Engineer: The target is a bacterial YhcG N-terminal domain-containing protein: MDNEALLLPTDYGQWLADIKGRVLAARQKAALAANTELIALYWHIGRDILERQAVQGWGSKVIDRLGRDLREAFPEMKGFSRANLLYMRAFAEAWSDFEIVQQLVGQLPWGHNVLLFTRVKD

The starting design is a 63-residue minibinder: MSEEELIIAIIEKLKELFKKTGNPSEFFAILRALLEGFDSPELQIKVLQRFFKFMIDDDDDDD

Predicted complex (target, then binder):
Amino acid sequence: MDNEALLLPTDYGQWLADIKGRVLAARQKAALAANTELIALYWHIGRDILERQAVQGWGSKVIDRLGRDLREAFPEMKGFSRANLLYMRAFAEAWSDFEIVQQLVGQLPWGHNVLLFTRVKD
Amino acid sequence: MSEEELIIAIIEKLKELFKKTGNPSEFFAILRALLEGFDSPELQIKVLQRFFKFMIDDDDDDD
Repeated sequence: MDNEALLLPTDYGQWLADIKGRVLAARQKAALAANTELIALYWHIGRDILERQAVQGWGSKVIDRLGRDLREAFPEMKGFSRANLLYMRAFAEAWSDFEIVQQLVGQLPWGHNVLLFTRVKD
Repeated sequence: MSEEELIIAIIEKLKELFKKTGNPSEFFAILRALLEGFDSPELQIKVLQRFFKFMIDDDDDDD
């Protein structure tokens, strides 16, 4: 096994720095994509809560039970407190249509057709 | 001001509002109105991503 720097190409150090940069960028991009998926999930959970409370008369205690059941099922995940479930419901109420989910996952624009994630005027 | 500096400034104001309001519906109504004022869908998405990351990370308090 060779540990000698003499056996490395002259530009190895710069190449390694470039590779490290690419790895870090990829990790950041993956983390943002995962966060986007969680936001979409939160909207859907909030939407489901809204519909069941408005249409089927579910009481406020369902939010407490849902929070406990989700934390039990996914103990490694953050975000399922009662407070956050109330924020998920408020989120879905403020954006009552599917467009916010599509904007977040890159399918449809926010209130305008911006599937390309660019300004549509001008 | 750079786009990143703008996003940081917006996020700091949203964090402040989030902690002060205590009312989820009022908070998200204000957030939606703010985001509707942007001419950049990319900026809107970046703000949402950063704010939700903060909200999730801040959720280490129990119910």

How does it sit?

Analyst: Every structure and binding effect here is computed, not measured. The binder's second helix lies against the target's Tyr87, Phe91 and Trp95, and its third against Ile39 and Tyr42. Its acidic tail meets the target loop around Ser81.

Engineer: The first trial makes R32V, E42D and M55N. Binder Arg32 hydrogen-bonds to the target's Ala94 backbone and rests on Trp95. Binder Met55 touches target Tyr42, Asn84 and Tyr87, while Glu42 has no steady partner.

Analyst: The set is computed to be unfavorable, and no reliable pose emerges. Shortening two contacting side chains may cost packing, but the edits can't be separated.

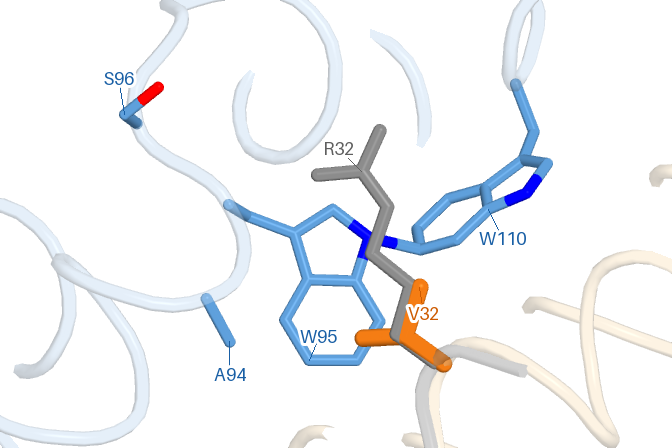
R32V overlaid on the earlier pose near Ala94 and Trp95, with the old side chain gray, the new orange and target residues blue. Throughout, dashed lines are the polar contacts of just the one model drawn; some don't hold up in repeat predictions, and the text doesn't count them.

Engineer: What about F27Y, F28H and L35P? The binder's Phe27 touches target Tyr87, its Phe28 touches Tyr87, Ala90, Phe91 and Trp95, and its Leu35 touches Trp95.

Analyst: These are computed to be unfavorable, with the placement uncertain. Added polarity on a nonpolar face could contribute, as could proline in a helix.

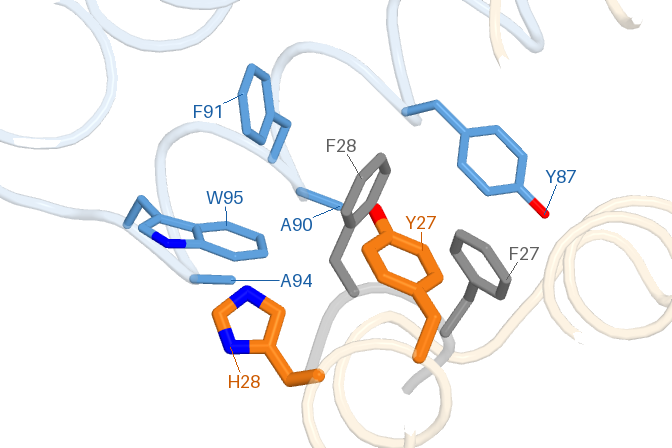
F28H and F27Y overlaid on the earlier pose near Tyr87, Phe91 and Trp95.

Engineer: And F28M alone, against that same aromatic patch?

Analyst: It is computed to be favorable, making this the incumbent, the best design so far. Methionine keeps the target's Tyr87, Ala90 and Phe91 but gives up Trp95. Its flexibility may ease the fit, though the contacts show no obvious gain.

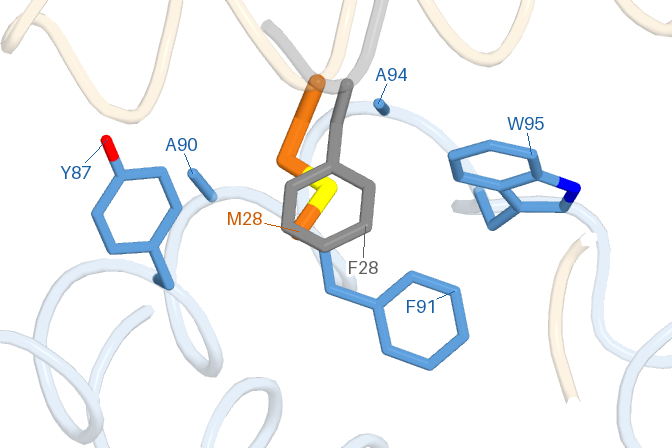
F28M beside Tyr87, Ala90, Phe91 and Trp95.

Engineer: Next come F18V and I45Q. In the incumbent, Phe18 touches target Tyr87 and Ile45 touches target Leu104.

Analyst: The pair is computed to be favorable and carries forward. Both contacts survive, and Gln45 adds a hydrogen bond to the target's Gln103 backbone, though binder Gln49 stops packing against target Asn35. The new bond may help, but neither edit is isolated.

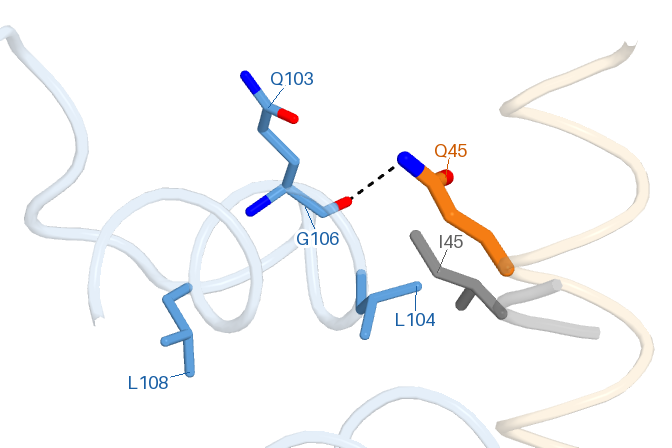
I45Q beside Gln103 and Leu104.

Engineer: What does F27Y do by itself, where the binder's ring meets target Tyr87?

Analyst: It is computed to be strongly unfavorable, and the binder has no dependable placement. Only a hydroxyl is added, so the site may lack room or a partner for it.

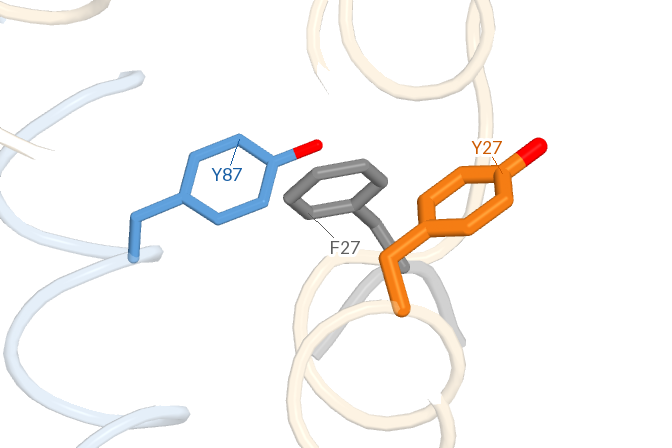
F27Y beside Tyr87.

Engineer: Take F27M with M28V. Both old residues touch target Tyr87, and Met28 also reaches Ala90 and Phe91.

Analyst: Again the result is computed to be strongly unfavorable, without a trustworthy pose. Position 27 may need phenylalanine's shape, or valine may be too short at 28 and a poorer helix former.

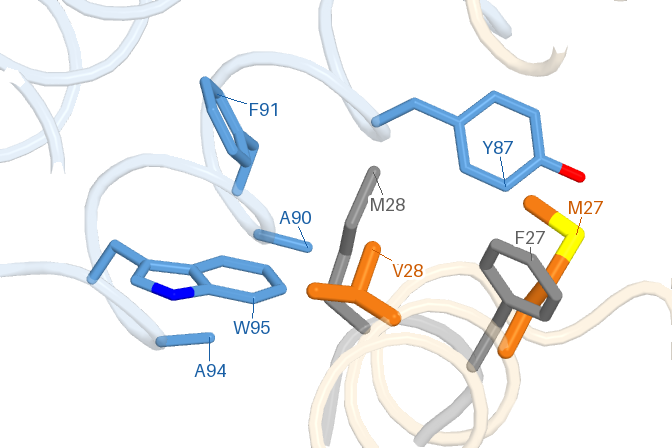
M28V and F27M beside Tyr87, Ala90 and Phe91.

Engineer: Now V18I, S25W and Q49N. Binder Val18 touches target Tyr87, and Ser25 hydrogen-bonds to target Glu93. Binder Gln49 bonds to target Thr36, bonds through backbone with Asn35, and lies against Ile39.

Analyst: Together they are computed to be highly unfavorable, leaving the pose unresolved. Tryptophan might crowd the interface and asparagine might fall short of its partners, but either is conjecture.

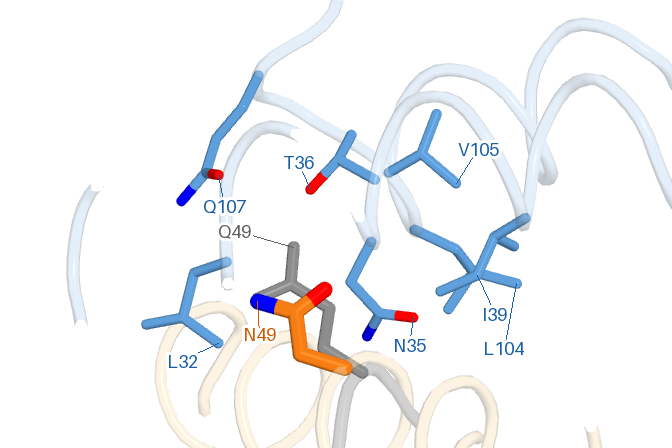
Q49N overlaid on the earlier pose near Asn35, Thr36 and Ile39.

Engineer: How about R32I and D60E? Binder Arg32 still holds target Ala94 and Trp95, while Asp60 grazes target Lys78.

Analyst: This is computed to be unfavorable by a wide margin, with no clear pose. Isoleucine, like valine earlier, can't supply arginine's side-chain hydrogen bond or its reach. That suggests arginine matters, although it never changes alone.

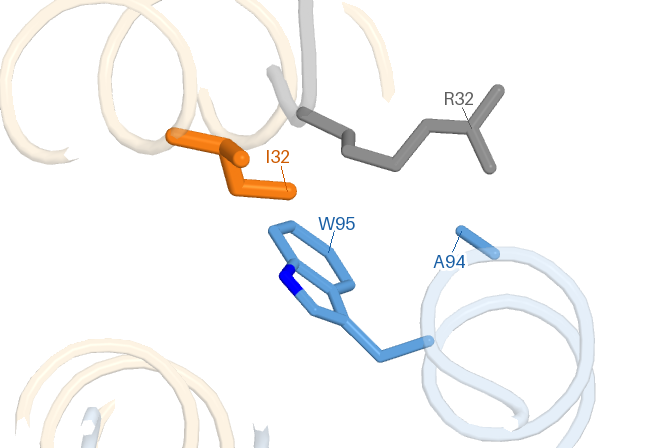
R32I overlaid on the earlier pose near Ala94 and Trp95.

Engineer: Then Q49H, replacing the glutamine beside the target's Asn35, Thr36 and Ile39?

Analyst: That edit is computed to be favorable and joins the incumbent. His49 keeps the backbone bond with Asn35 and bonds further to Asn35 and the target's Val105 backbone. It packs against both, plus Thr36 and Ile39. A flat ring that also hydrogen-bonds probably suits this partly polar site.

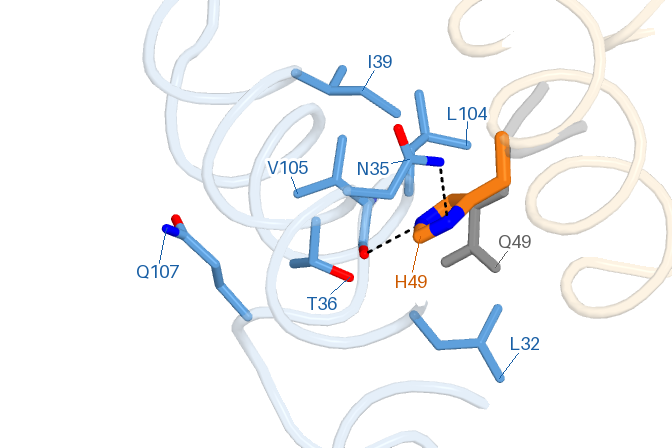
Q49H among Asn35, Thr36, Ile39 and Val105.

Engineer: The next trial is L48M. Binder Leu48 rests on target Leu104.

Analyst: It is computed to be unfavorable, so leucine stays. Met48 keeps Leu104 and also reaches target Phe91, so the contacts don't explain the decline.

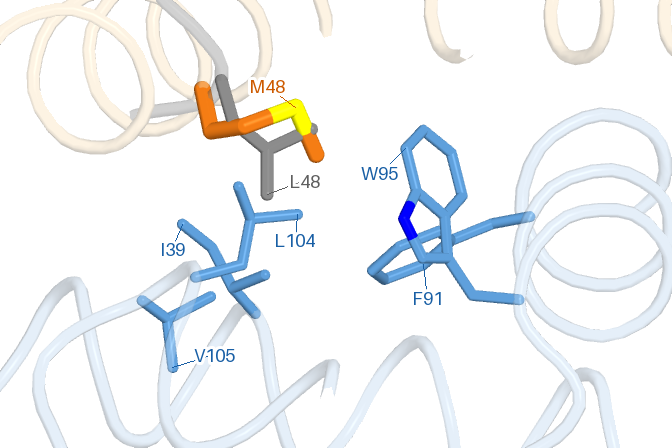
L48M beside Phe91 and Leu104.

Engineer: Suppose L48M comes with S25T and K46E. Binder Leu48 is on target Leu104, Ser25 bonds to target Glu93, and Lys46 has no regular contact.

Analyst: The combination is computed to be favorable, and all three are kept. Met48 again touches Phe91 and Leu104, Thr25 only brushes target Ala90 and Glu93, and Glu46 stays free. Binder Gln44 now meets target Trp110. Given L48M's result alone, the gain seems to need one or both companions, perhaps through a shift in seating.

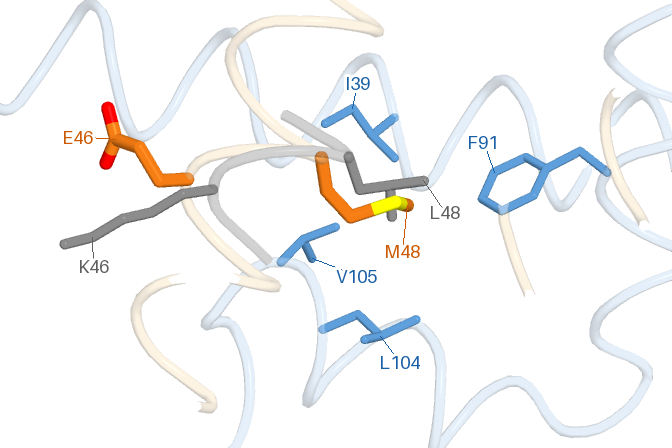
L48M and K46E near Ile39, Phe91 and Leu104.

Engineer: What of L31M, D61P and D63N? Binder Leu31 sits against target Trp95, and neither aspartate has a steady contact in the incumbent.

Analyst: These are computed to be favorable and give the new incumbent. Pro61 packs against target Arg71, Asn63 skims Ala83, and Met31 only grazes Trp95. A stiffer, less negative tail may settle better, but the credit belongs to the group.

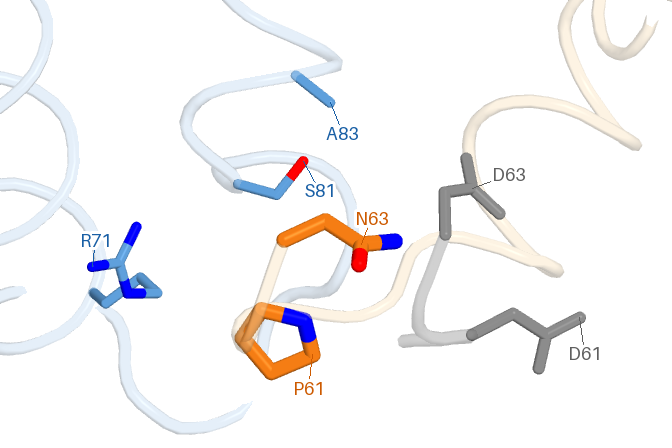
D61P and D63N near Arg71 and Ala83, with the old binder overlaid on the new pose.

Engineer: Next are P41L and K53D. Binder Pro41 lies on target Trp110, and Lys53 just reaches target Asn35.

Analyst: The pair is computed to be unfavorable. Leu41 meets target Gln103 instead, while Asp53 still grazes Asn35. Binder Gln44 also leaves Trp110, and Gln45 trades target Val105 for Leu108 and a bond to Gln103's backbone. Losing the tryptophan may outweigh those gains, though the charge reversal could matter too.

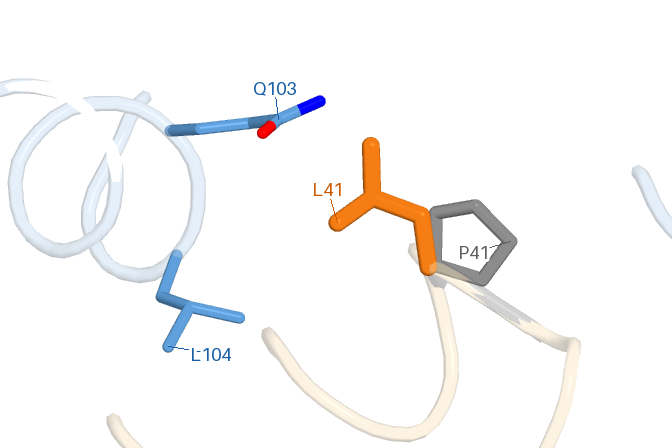
P41L near Gln103 and Leu104, with the old binder overlaid on the new pose.

Engineer: And S2T, K20E and D57E? Of these binder residues, only Asp57 has a steady contact, a backbone hydrogen bond with target Lys78.

Analyst: They are computed to be neutral, so the incumbent stands. Glu57 keeps the bond, which plausibly depends little on its side chain, and the others stay unengaged.

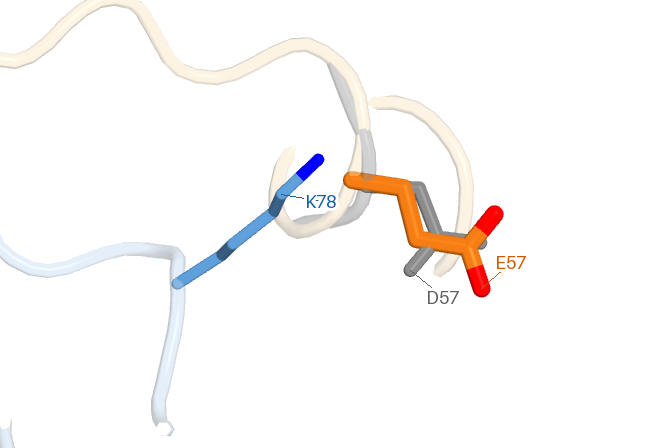
D57E beside Lys78.

Engineer: What about M28F, exchanging the methionine on target Tyr87, Ala90 and Phe91 for the original residue?

Analyst: The reversal is computed to be about neutral, and methionine remains. Phe28 regains target Trp95, and binder Met48 picks up target Val105. Methionine's earlier advantage apparently depends on the surrounding design.

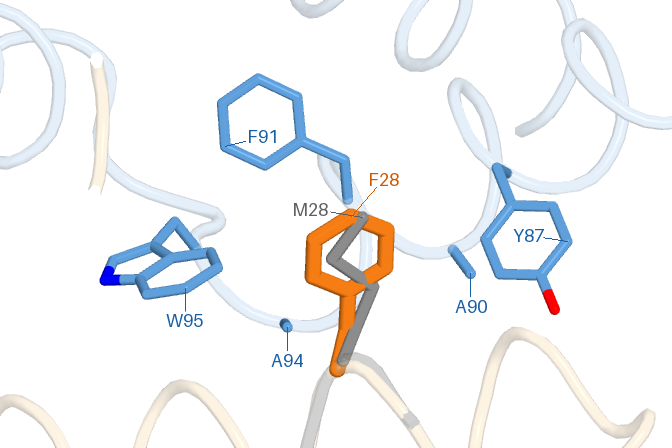
M28F beside Tyr87, Ala90, Phe91 and Trp95.

Engineer: Now H49R, F52I and D59E. Binder His49 currently bonds with target Asn35, Thr36 and Val105 and touches Leu32 and Ile39. Binder Phe52 covers target Ile39, Tyr42 and Phe91. Binder Asp59 bonds to the target's Gly79, Phe80 and Ser81 backbone and to the Ser81 and Asn84 side chains.

Analyst: This trial is computed to be strongly unfavorable. Arg49 merely packs against Leu32 and Asn35, Ile52 loses Phe91, and Glu59 only brushes Ser81 and Asn84. Binder Leu35, Gln44 and Gln45 lose contacts too. Glutamate is probably too long for the loop that cradles aspartate, but all three sites deteriorate together.

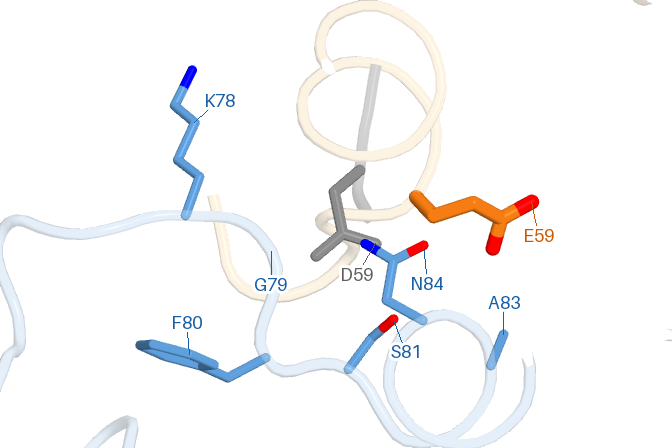
D59E beside Gly79, Phe80, Ser81 and Asn84.

Engineer: How does F38L fare? Binder Phe38 is in a loop, without steady target contact.

Analyst: It is computed to be highly unfavorable, and no credible pose remains. Interface contacts offer no explanation. The ring may brace the binder's own fold.

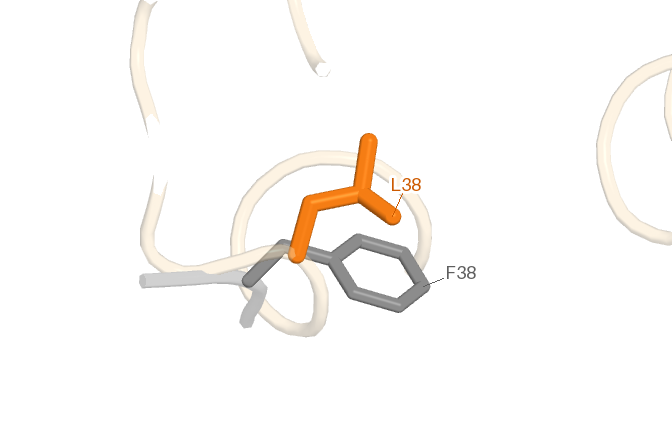
F38L overlaid on the earlier pose, with no target residue close enough to draw.

Engineer: Which design is best overall?

Analyst: The incumbent carrying F18V, S25T, F28M, L31M, I45Q, K46E, L48M, Q49H, D61P and D63N. It is computed to be far more favorable than the start, with a confidently modelled interface.

Its sequence is: MSEEELIIAIIEKLKELVKKTGNPTEFMAIMRALLEGFDSPELQQEVMHRFFKFMIDDDDPDN

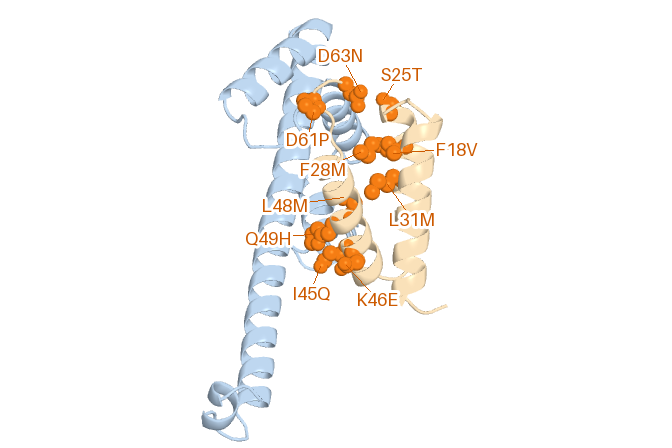
The final complex, with the target pale blue, the binder pale orange and side chains that differ from the start as orange spheres.

Engineer: So what does this target want?

Analyst: The predictions favor nonpolar side chains against its Tyr87 and Phe91: the binder's Phe27, methionine or phenylalanine at 28, and Phe52, which also covers target Ile39 and Tyr42. They favor polar residues beside exposed target backbone, namely the binder's His49 near Val105, Asp59 in the Gly79 to Ser81 loop, and Arg32 near Ala94. At the edges, binder Pro41 and Gln44 rest on target Trp110, and Pro61 on Arg71. Of these preferences, only those at 27, 28 and 49 have support from single edits.

The predictions argue against tyrosine at binder position 27 and leucine at 38. More tentatively, they disfavor short branched residues at 32 and a longer acid at 59. Extra contacts alone don't ensure better predicted binding, as L48M and M28F show.